Student: The target is the putative monooxygenase YcnE: MIKIVAKNTVKEGKKEELLLLIKELVDKSRAEEGNISYDLCEDINDSNVLTFIEEWKDQDAIDKHNATEHFTRLVPKIGALTIAEGSEIRLYTKVL

The starting antibody Fv, numbered sequentially along each chain, is: VH: EVQLVESGGGLVKPGGSLKLSCTASGFTFSLYSMSWVRQTPEKRLEWVAFIRSSGDEKYYPDTVKGRFTISRDNAENTLYLQMSSLKSEDTAIYYCARDFLGVAQYWGLGTTLTVSS VL: DIQMTQSPSSLSASLGGRVTITCKASQDAAFFIAWYQHKPGKGPRLLIHYIYYRAPGIPSRFSGSGSGRDYSFSISNLEPEDVATYYCLQSRGGMSFGAGTKLELK

The two are predicted to dock like this:
Amino acid sequence: MIKIVAKNTVKEGKKEELLLLIKELVDKSRAEEGNISYDLCEDINDSNVLTFIEEWKDQDAIDKHNATEHFTRLVPKIGALTIAEGSEIRLYTKVL
Amino acid sequence: EVQLVESGGGLVKPGGSLKLSCTASGFTFSLYSMSWVRQTPEKRLEWVAFIRSSGDEKYYPDTVKGRFTISRDNAENTLYLQMSSLKSEDTAIYYCARDFLGVAQYWGLGTTLTVSS
Amino acid sequence: DIQMTQSPSSLSASLGGRVTITCKASQDAAFFIAWYQHKPGKGPRLLIHYIYYRAPGIPSRFSGSGSGRDYSFSISNLEPEDVATYYCLQSRGGMSFGAGTKLELK
């Protein structure tokens, strides 16, 4: 079981457009067999900081996710609406 | 901390065989896909093998397909590369790498294979 | 397979300066671009993946950008520890690396 935390900051004036793309990405990613959860979260102190919090069965599930039509189409478009400065992705395994 | 330690490199004649090992620690080995990547004397990086976390799927570029076999022992936290029909162009530093999200995230220090008469 | 054309093959820059390295993919790499630092006697170090996400512990002076077939990697505020060879990687179709860029300080 692998957890992904992917922090993004939306470009000024692009939040509505970004959320429409993310809505589709979230809905389709949640339908994948190996997905345990897939959420977009907003930072309590900065509404422009939007973080994906995902949980997957294993790395094979993540590899399949990365190859999906919705990932390869939507993720580049989402990336174009975010600020590269401050972006971060971290991976975790559960211990408890 | 993630540690990957390669071993088994050496000098081999053309046509020979060699098995490389990579011992992993600091993470749950059975959750991750693994790769072998080599650096040639010309300083080019070349992917040579990939294995999924369960060991049930393996991939190779055409340059080594049929000659190299990647395998893993999840109980022993060890990755292997069995190489046969070795050629002079297989001379390289061989790195063990933990794959994640389509990238080789953590790398060992490498083990050197020299194929020469 | 997707080929990566990396340029320049070498460059020299001053401490505190900024450098940019480019990679052009033979086909759309979609999102699957990474950048590595490699120093002699060590394994390669992942700096950037998915075009612009920094790996854990990588300073913000390292950045990536691009789309389609054209990708860039930049280092600002150059430090002595940045002397290394840098490689791009595509992983959309197989894995293939750029030929590398050797960075030296003046």

Tutor: Every structure here, and every gain, loss or tie, is computed rather than measured.

Student: What does L:tyrosine 53 to glutamate do?

Tutor: It scores below the starting sequence, which remains the parent. Neither has a reliable pose, so contacts cannot explain the drop.

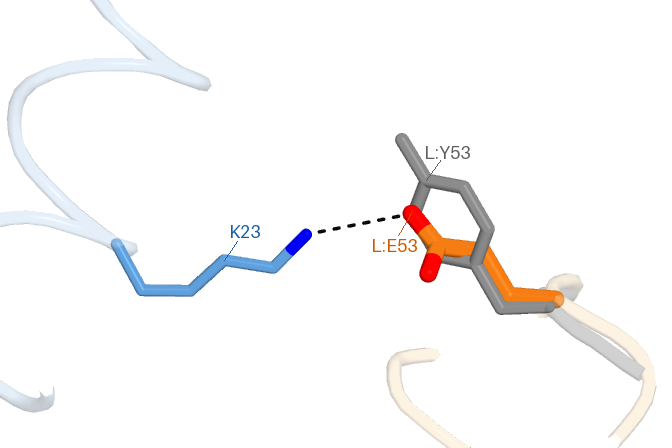
Position 53 of the light chain, tyrosine to glutamate, near target Lys23, with the old side chain overlaid in gray, the new in orange and the target in blue. In every panel, a dashed line is a polar contact in that particular model; the text counts only contacts that most of the models share.

Student: And H:tyrosine 32 to phenylalanine with L:alanine 30 to valine?

Tutor: This mutant ranks higher and becomes the parent sequence. A credible pose emerges, with H:Phe32 against target Leu91 and L:Val30 against target Thr72 and Pro76. Both substitutions add hydrophobic character, which plausibly suits these surfaces, but their effects cannot be separated.

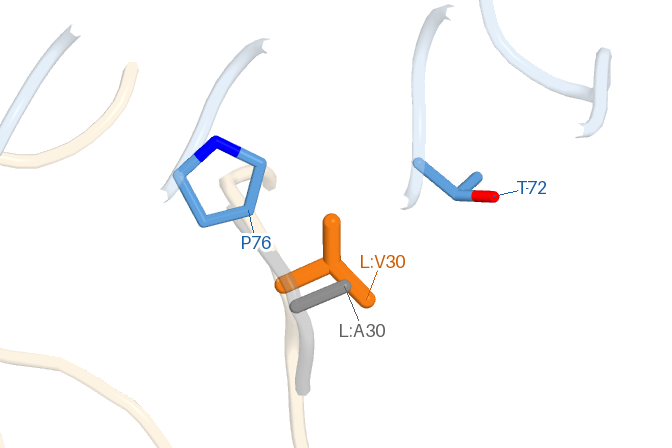
L:alanine 30 to valine, with target Thr72 and Pro76.

Student: What about H:aspartate 99 to glycine?

Tutor: It scores far below the parent, and the pose becomes uncertain. Although close to the like-charged target Asp63, H:Asp99 in CDR-H3 hydrogen-bonds to target Gln59 through both side chain and backbone. Glycine may leave this region short of a polar anchor.

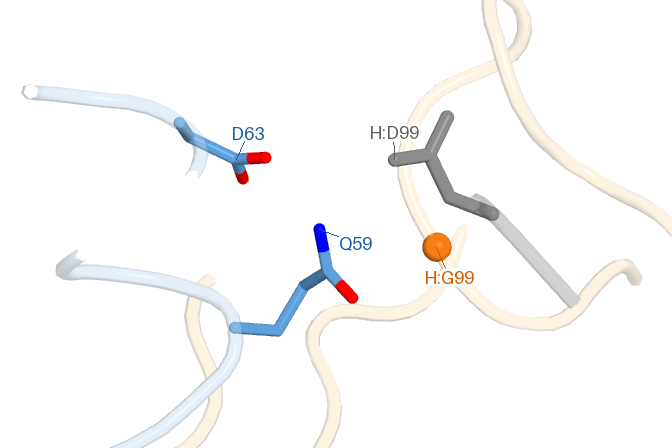
H:aspartate 99 to glycine, with target Gln59 and Asp63.

Student: Suppose we combine H:serine 53 to arginine, H:phenylalanine 100 to tryptophan and L:tyrosine 53 to histidine?

Tutor: That gives a poorer predicted binder. H:Arg53 grazes target Asp58 instead of Asp60, and H:Trp100 adds target Ile2 to its Leu91 contact. L:His53 still lies along target Ser87, Glu88 and Ile89 but lacks tyrosine's hydrogen bond to Asn8, and L:His49 loses target Ile89. These losses may outweigh the added packing.

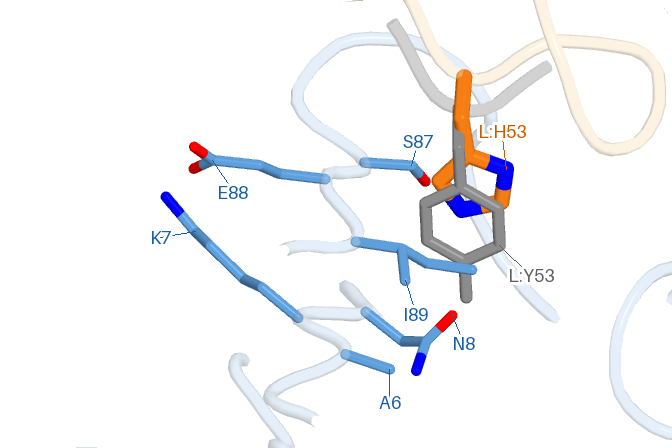
L:tyrosine 53 to histidine, with target Asn8, Ser87, Glu88 and Ile89.

Student: How about H:leucine 31 to phenylalanine with H:arginine 52 to leucine?

Tutor: The pair ranks lower, without a dependable pose. In the parent, H:Leu31 only brushes the target, while H:Arg52 rests on target Asp60 and forms a salt bridge with Asp63. Leucine cannot pair with that charge, a possible cause.

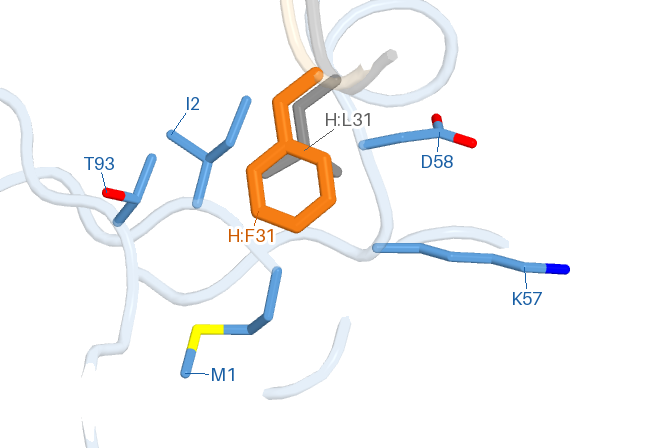
H:leucine 31 to phenylalanine, with target Met1, Ile2, Asp58 and Thr93.

Student: What of H:serine 33 to arginine, H:aspartate 99 to glycine and L:tyrosine 52 to lysine?

Tutor: This mutant scores below the parent. H:Ser33 and H:Asp99 originally hydrogen-bond to target Gln59, and L:Tyr52 lies against target Ala84 and Ser87. The new pose is too uncertain to show what replaces those contacts.

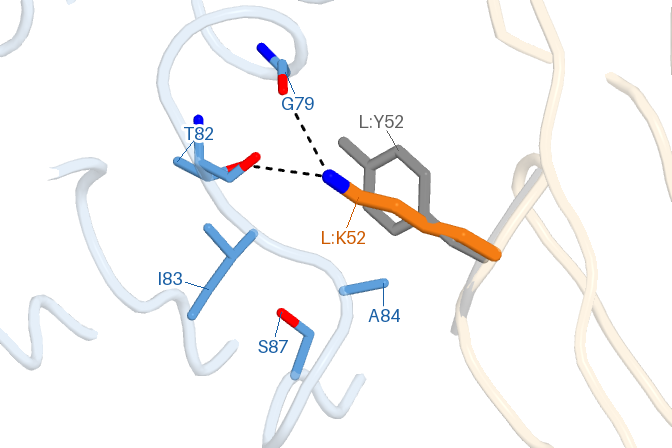
L:tyrosine 52 to lysine, with target Thr82, Ala84 and Ser87.

Student: And H:serine 53 to glutamate, H:serine 54 to alanine and L:phenylalanine 31 to tryptophan?

Tutor: They rank much lower, with no trustworthy pose. Both serines skim target Asp60, which might repel glutamate. L:Phe31 sits against target Phe71 and Val75, where tryptophan may be too bulky.

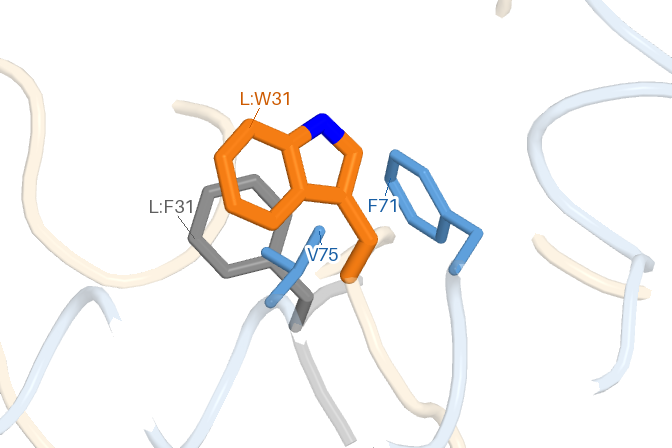
L:phenylalanine 31 to tryptophan, with target Phe71 and Val75.

Student: What happens with H:leucine 31 to phenylalanine, L:phenylalanine 31 to serine and L:arginine 54 to aspartate?

Tutor: The result is a far poorer predicted binder, again without a clear pose. H:Leu31 and L:Arg54 have only glancing contacts to lose, but serine puts a small polar group where L:Phe31 covers hydrophobic target residues. That is one suspect among three.

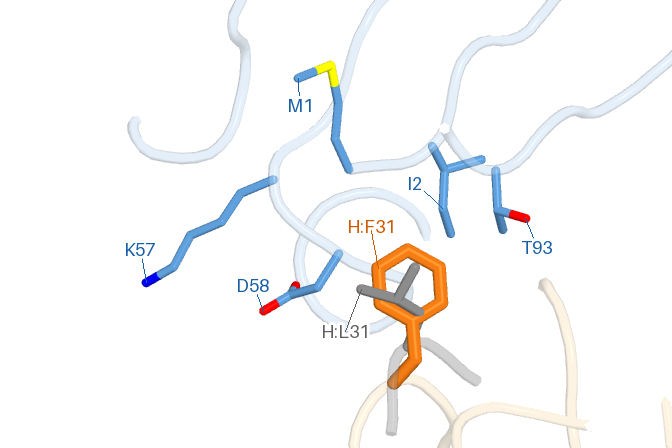
H:leucine 31 to phenylalanine, with target Ile2, Lys57 and Asp58.

Student: How do H:phenylalanine 32 to serine, H:arginine 52 to serine and H:leucine 101 to methionine fare?

Tutor: They rank lower, so the parent stays. H:Met101 extends leucine's contact with target Ile62 to Ile4, Ile89 and Leu91. However, H:Ser32 gives up the packing on target Leu91, and H:Ser52 the salt bridge to target Asp63, which could cancel any benefit.

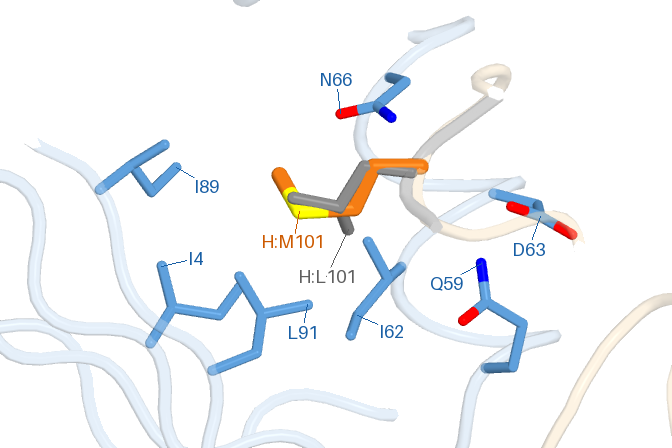
H:leucine 101 to methionine, with target Ile4, Ile62, Ile89 and Leu91.

Student: What about H:serine 33 to arginine, H:aspartate 99 to glycine and L:tyrosine 52 to arginine?

Tutor: This mutant scores above the parent and replaces it. H:Arg33 packs against target Gln59 and forms a salt bridge with Asp63, perhaps supplying the anchor that H:Gly99 cannot, although H:Leu101 loses target Ile62. L:Arg52 keeps the contact with target Ala84 and hydrogen-bonds to the side chain and backbone of Thr82. The earlier lysine version differs only here, so arginine is preferred, probably because its guanidinium group donates hydrogen bonds in several directions.

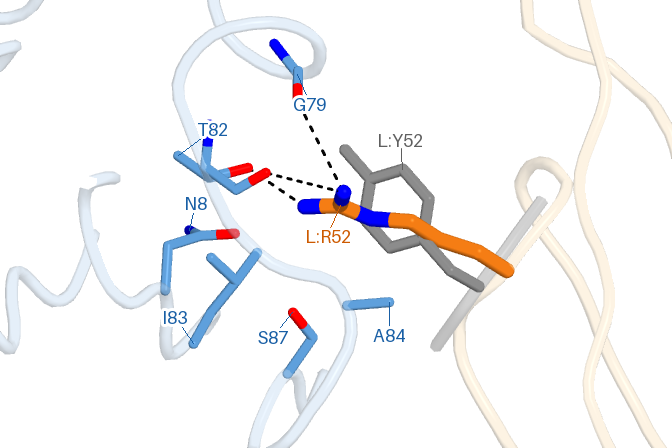
L:tyrosine 52 to arginine, with target Thr82, Ala84 and Ser87.

Student: And H:valine 103 to alanine with L:phenylalanine 31 to valine?

Tutor: The pair makes a better predicted binder and is carried forward. Neither H:Val103 nor H:Ala103 steadily touches the target. L:Val31 keeps target Phe71 and trades Val75 for Pro76, while L:Tyr50 gains target Phe71 and H:Leu31 gains target Ile2. A compact hydrophobic residue may let neighbors settle closer, though either substitution could be responsible.

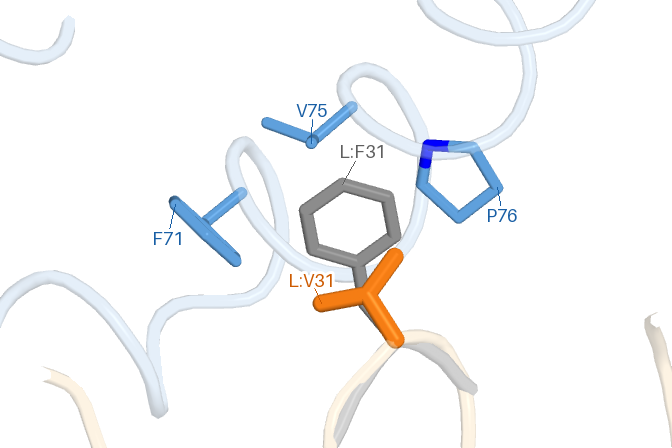
L:phenylalanine 31 to valine, with target Phe71, Val75 and Pro76.

Student: What do H:phenylalanine 32 to valine and H:arginine 33 to serine do?

Tutor: They score well below the parent. H:Phe32 by now rests on target Ile2, whereas valine meets Gln59 instead. H:Ser33 hydrogen-bonds to target Asp63 but cannot form a salt bridge. Hydrophobic cover and charge pairing go together, and both may matter.

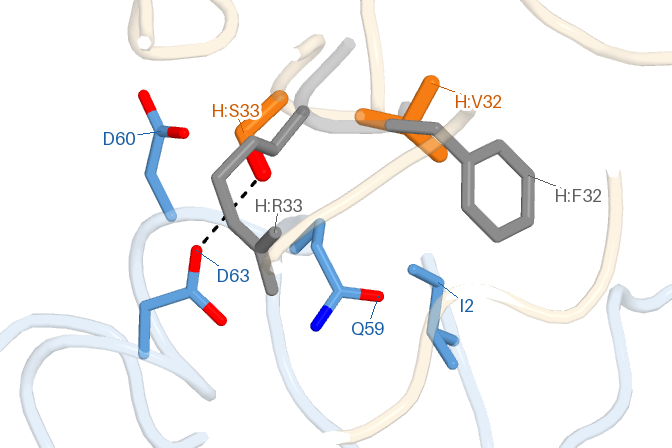
H:phenylalanine 32 to valine and H:arginine 33 to serine, with target Ile2, Gln59 and Asp63.

Student: How about L:phenylalanine 32 to alanine?

Tutor: It ranks far lower. The ring packs against Asn66 and Phe71 on the target's helical surface, while alanine makes no lasting contact. H:Arg52 also comes near the like-charged target Lys64. This lone substitution suggests that the ring is important.

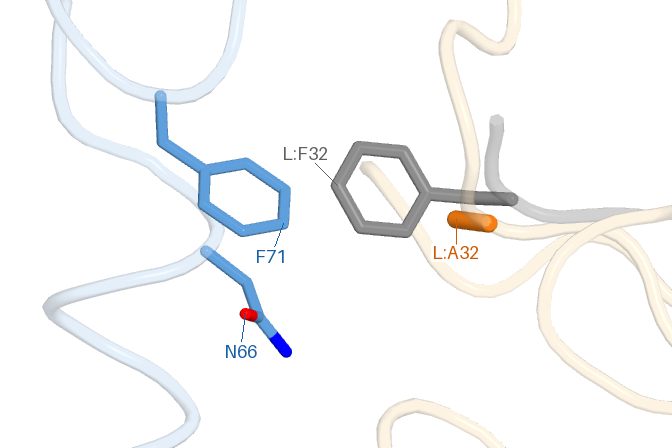
L:phenylalanine 32 to alanine, with target Asn66 and Phe71.

Student: And H:phenylalanine 100 to tyrosine?

Tutor: Tyrosine scores above phenylalanine and enters the parent sequence. Both rings lie against target Leu91, so the contacts leave the gain unexplained.

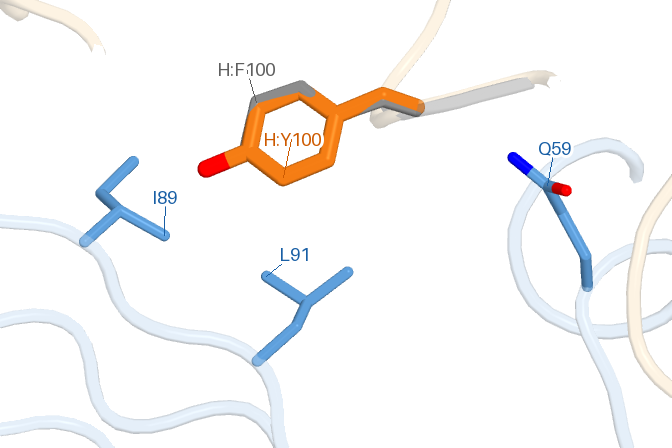
H:phenylalanine 100 to tyrosine, with target Gln59, Ile89 and Leu91.

Student: What of H:phenylalanine 32 to valine with H:glycine 99 to isoleucine?

Tutor: This is a much poorer predicted binder. Position 32 loses target Ile2, and position 99 its backbone hydrogen bond to target Gln59. H:Leu31 also lets go of target Ile2, Asp58 and Gln59. H:Arg52 gains a salt bridge to target Asp60 and H:Tyr100 a hydrogen bond to the target's Leu91 backbone, apparently without compensating. Isoleucine may crowd the space around Gln59.

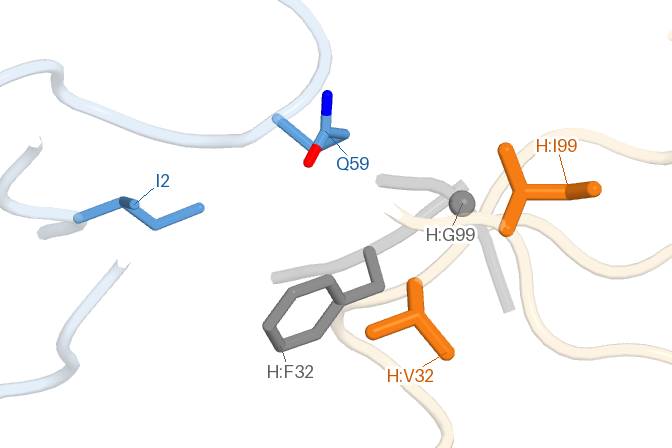
H:phenylalanine 32 to valine and H:glycine 99 to isoleucine, with target Ile2 and Gln59.

Student: What about H:threonine 28 to proline, H:lysine 58 to serine and H:glutamine 105 to alanine?

Tutor: The mutant ranks higher and becomes the parent. Unlike threonine, H:Pro28 packs against target Thr93, and H:Phe32 joins it. The backbone hydrogen bond to target Gln59 passes from H:Gly99 to H:Leu101. Positions 58 and 105 have no steady target contact before or after. Proline may stiffen CDR-H1, but its contribution is not isolated.

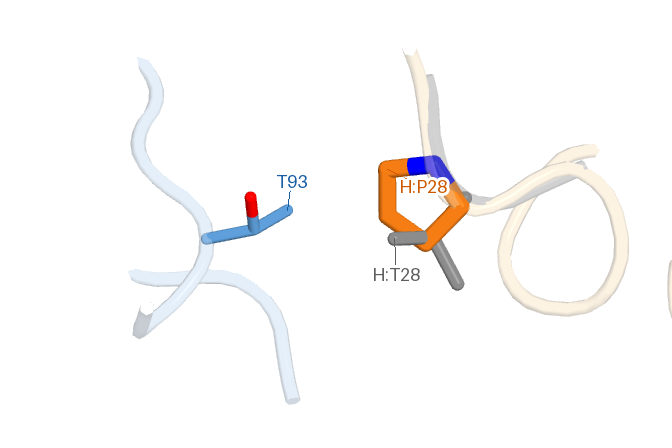
H:threonine 28 to proline, with target Thr93.

Student: Which design is best overall?

Tutor: That last mutant, which ranks far above the start and has a confidently predicted interface: VH: EVQLVESGGGLVKPGGSLKLSCTASGFPFSLFRMSWVRQTPEKRLEWVAFIRSSGDESYYPDTVKGRFTISRDNAENTLYLQMSSLKSEDTAIYYCARGYLGAAAYWGLGTTLTVSS VL: DIQMTQSPSSLSASLGGRVTITCKASQDAVVFIAWYQHKPGKGPRLLIHYIRYRAPGIPSRFSGSGSGRDYSFSISNLEPEDVATYYCLQSRGGMSFGAGTKLELK

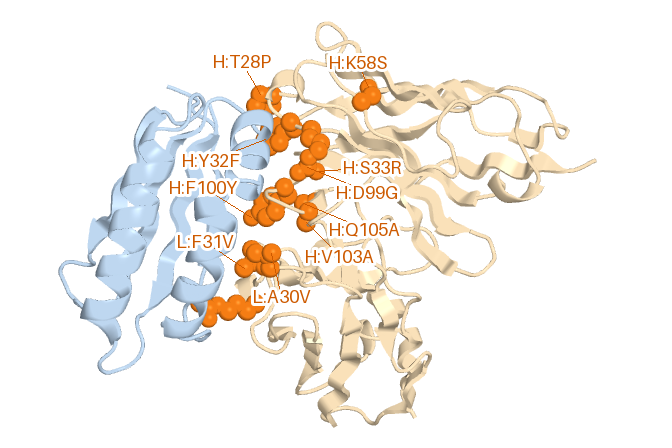
The final complex, with the target pale blue, the binder pale orange and side chains that differ from the start as orange spheres.

Student: So what does this target want from a binder?

Tutor: The predictions favor hydrophobic cover on two surfaces. On the target's strands, H:Pro28, H:Leu31 and H:Phe32 cover Ile2 and Thr93, while H:Tyr100 and H:Leu101 cover Leu91 and Ile89. On its helices, compact L:Val30 and L:Val31 and aromatic L:Phe32 cover Phe71, Thr72 and Pro76.

They also favor polar anchors: H:Arg33 paired with target Asp63, backbone hydrogen bonds to target Gln59, L:Arg52 bonded to target Thr82, Ile83 and Ser87, and tyrosines L:Tyr50 and L:Tyr53 bonded to target Asn66 and Asn8.

They disfavor shrinking L:Phe32, lysine in place of L:Arg52, and H:Gly99 without H:Arg33. On evidence from combined substitutions only, they also discourage shrinking H:Phe32, replacing H:Arg52, and placing isoleucine at H:99.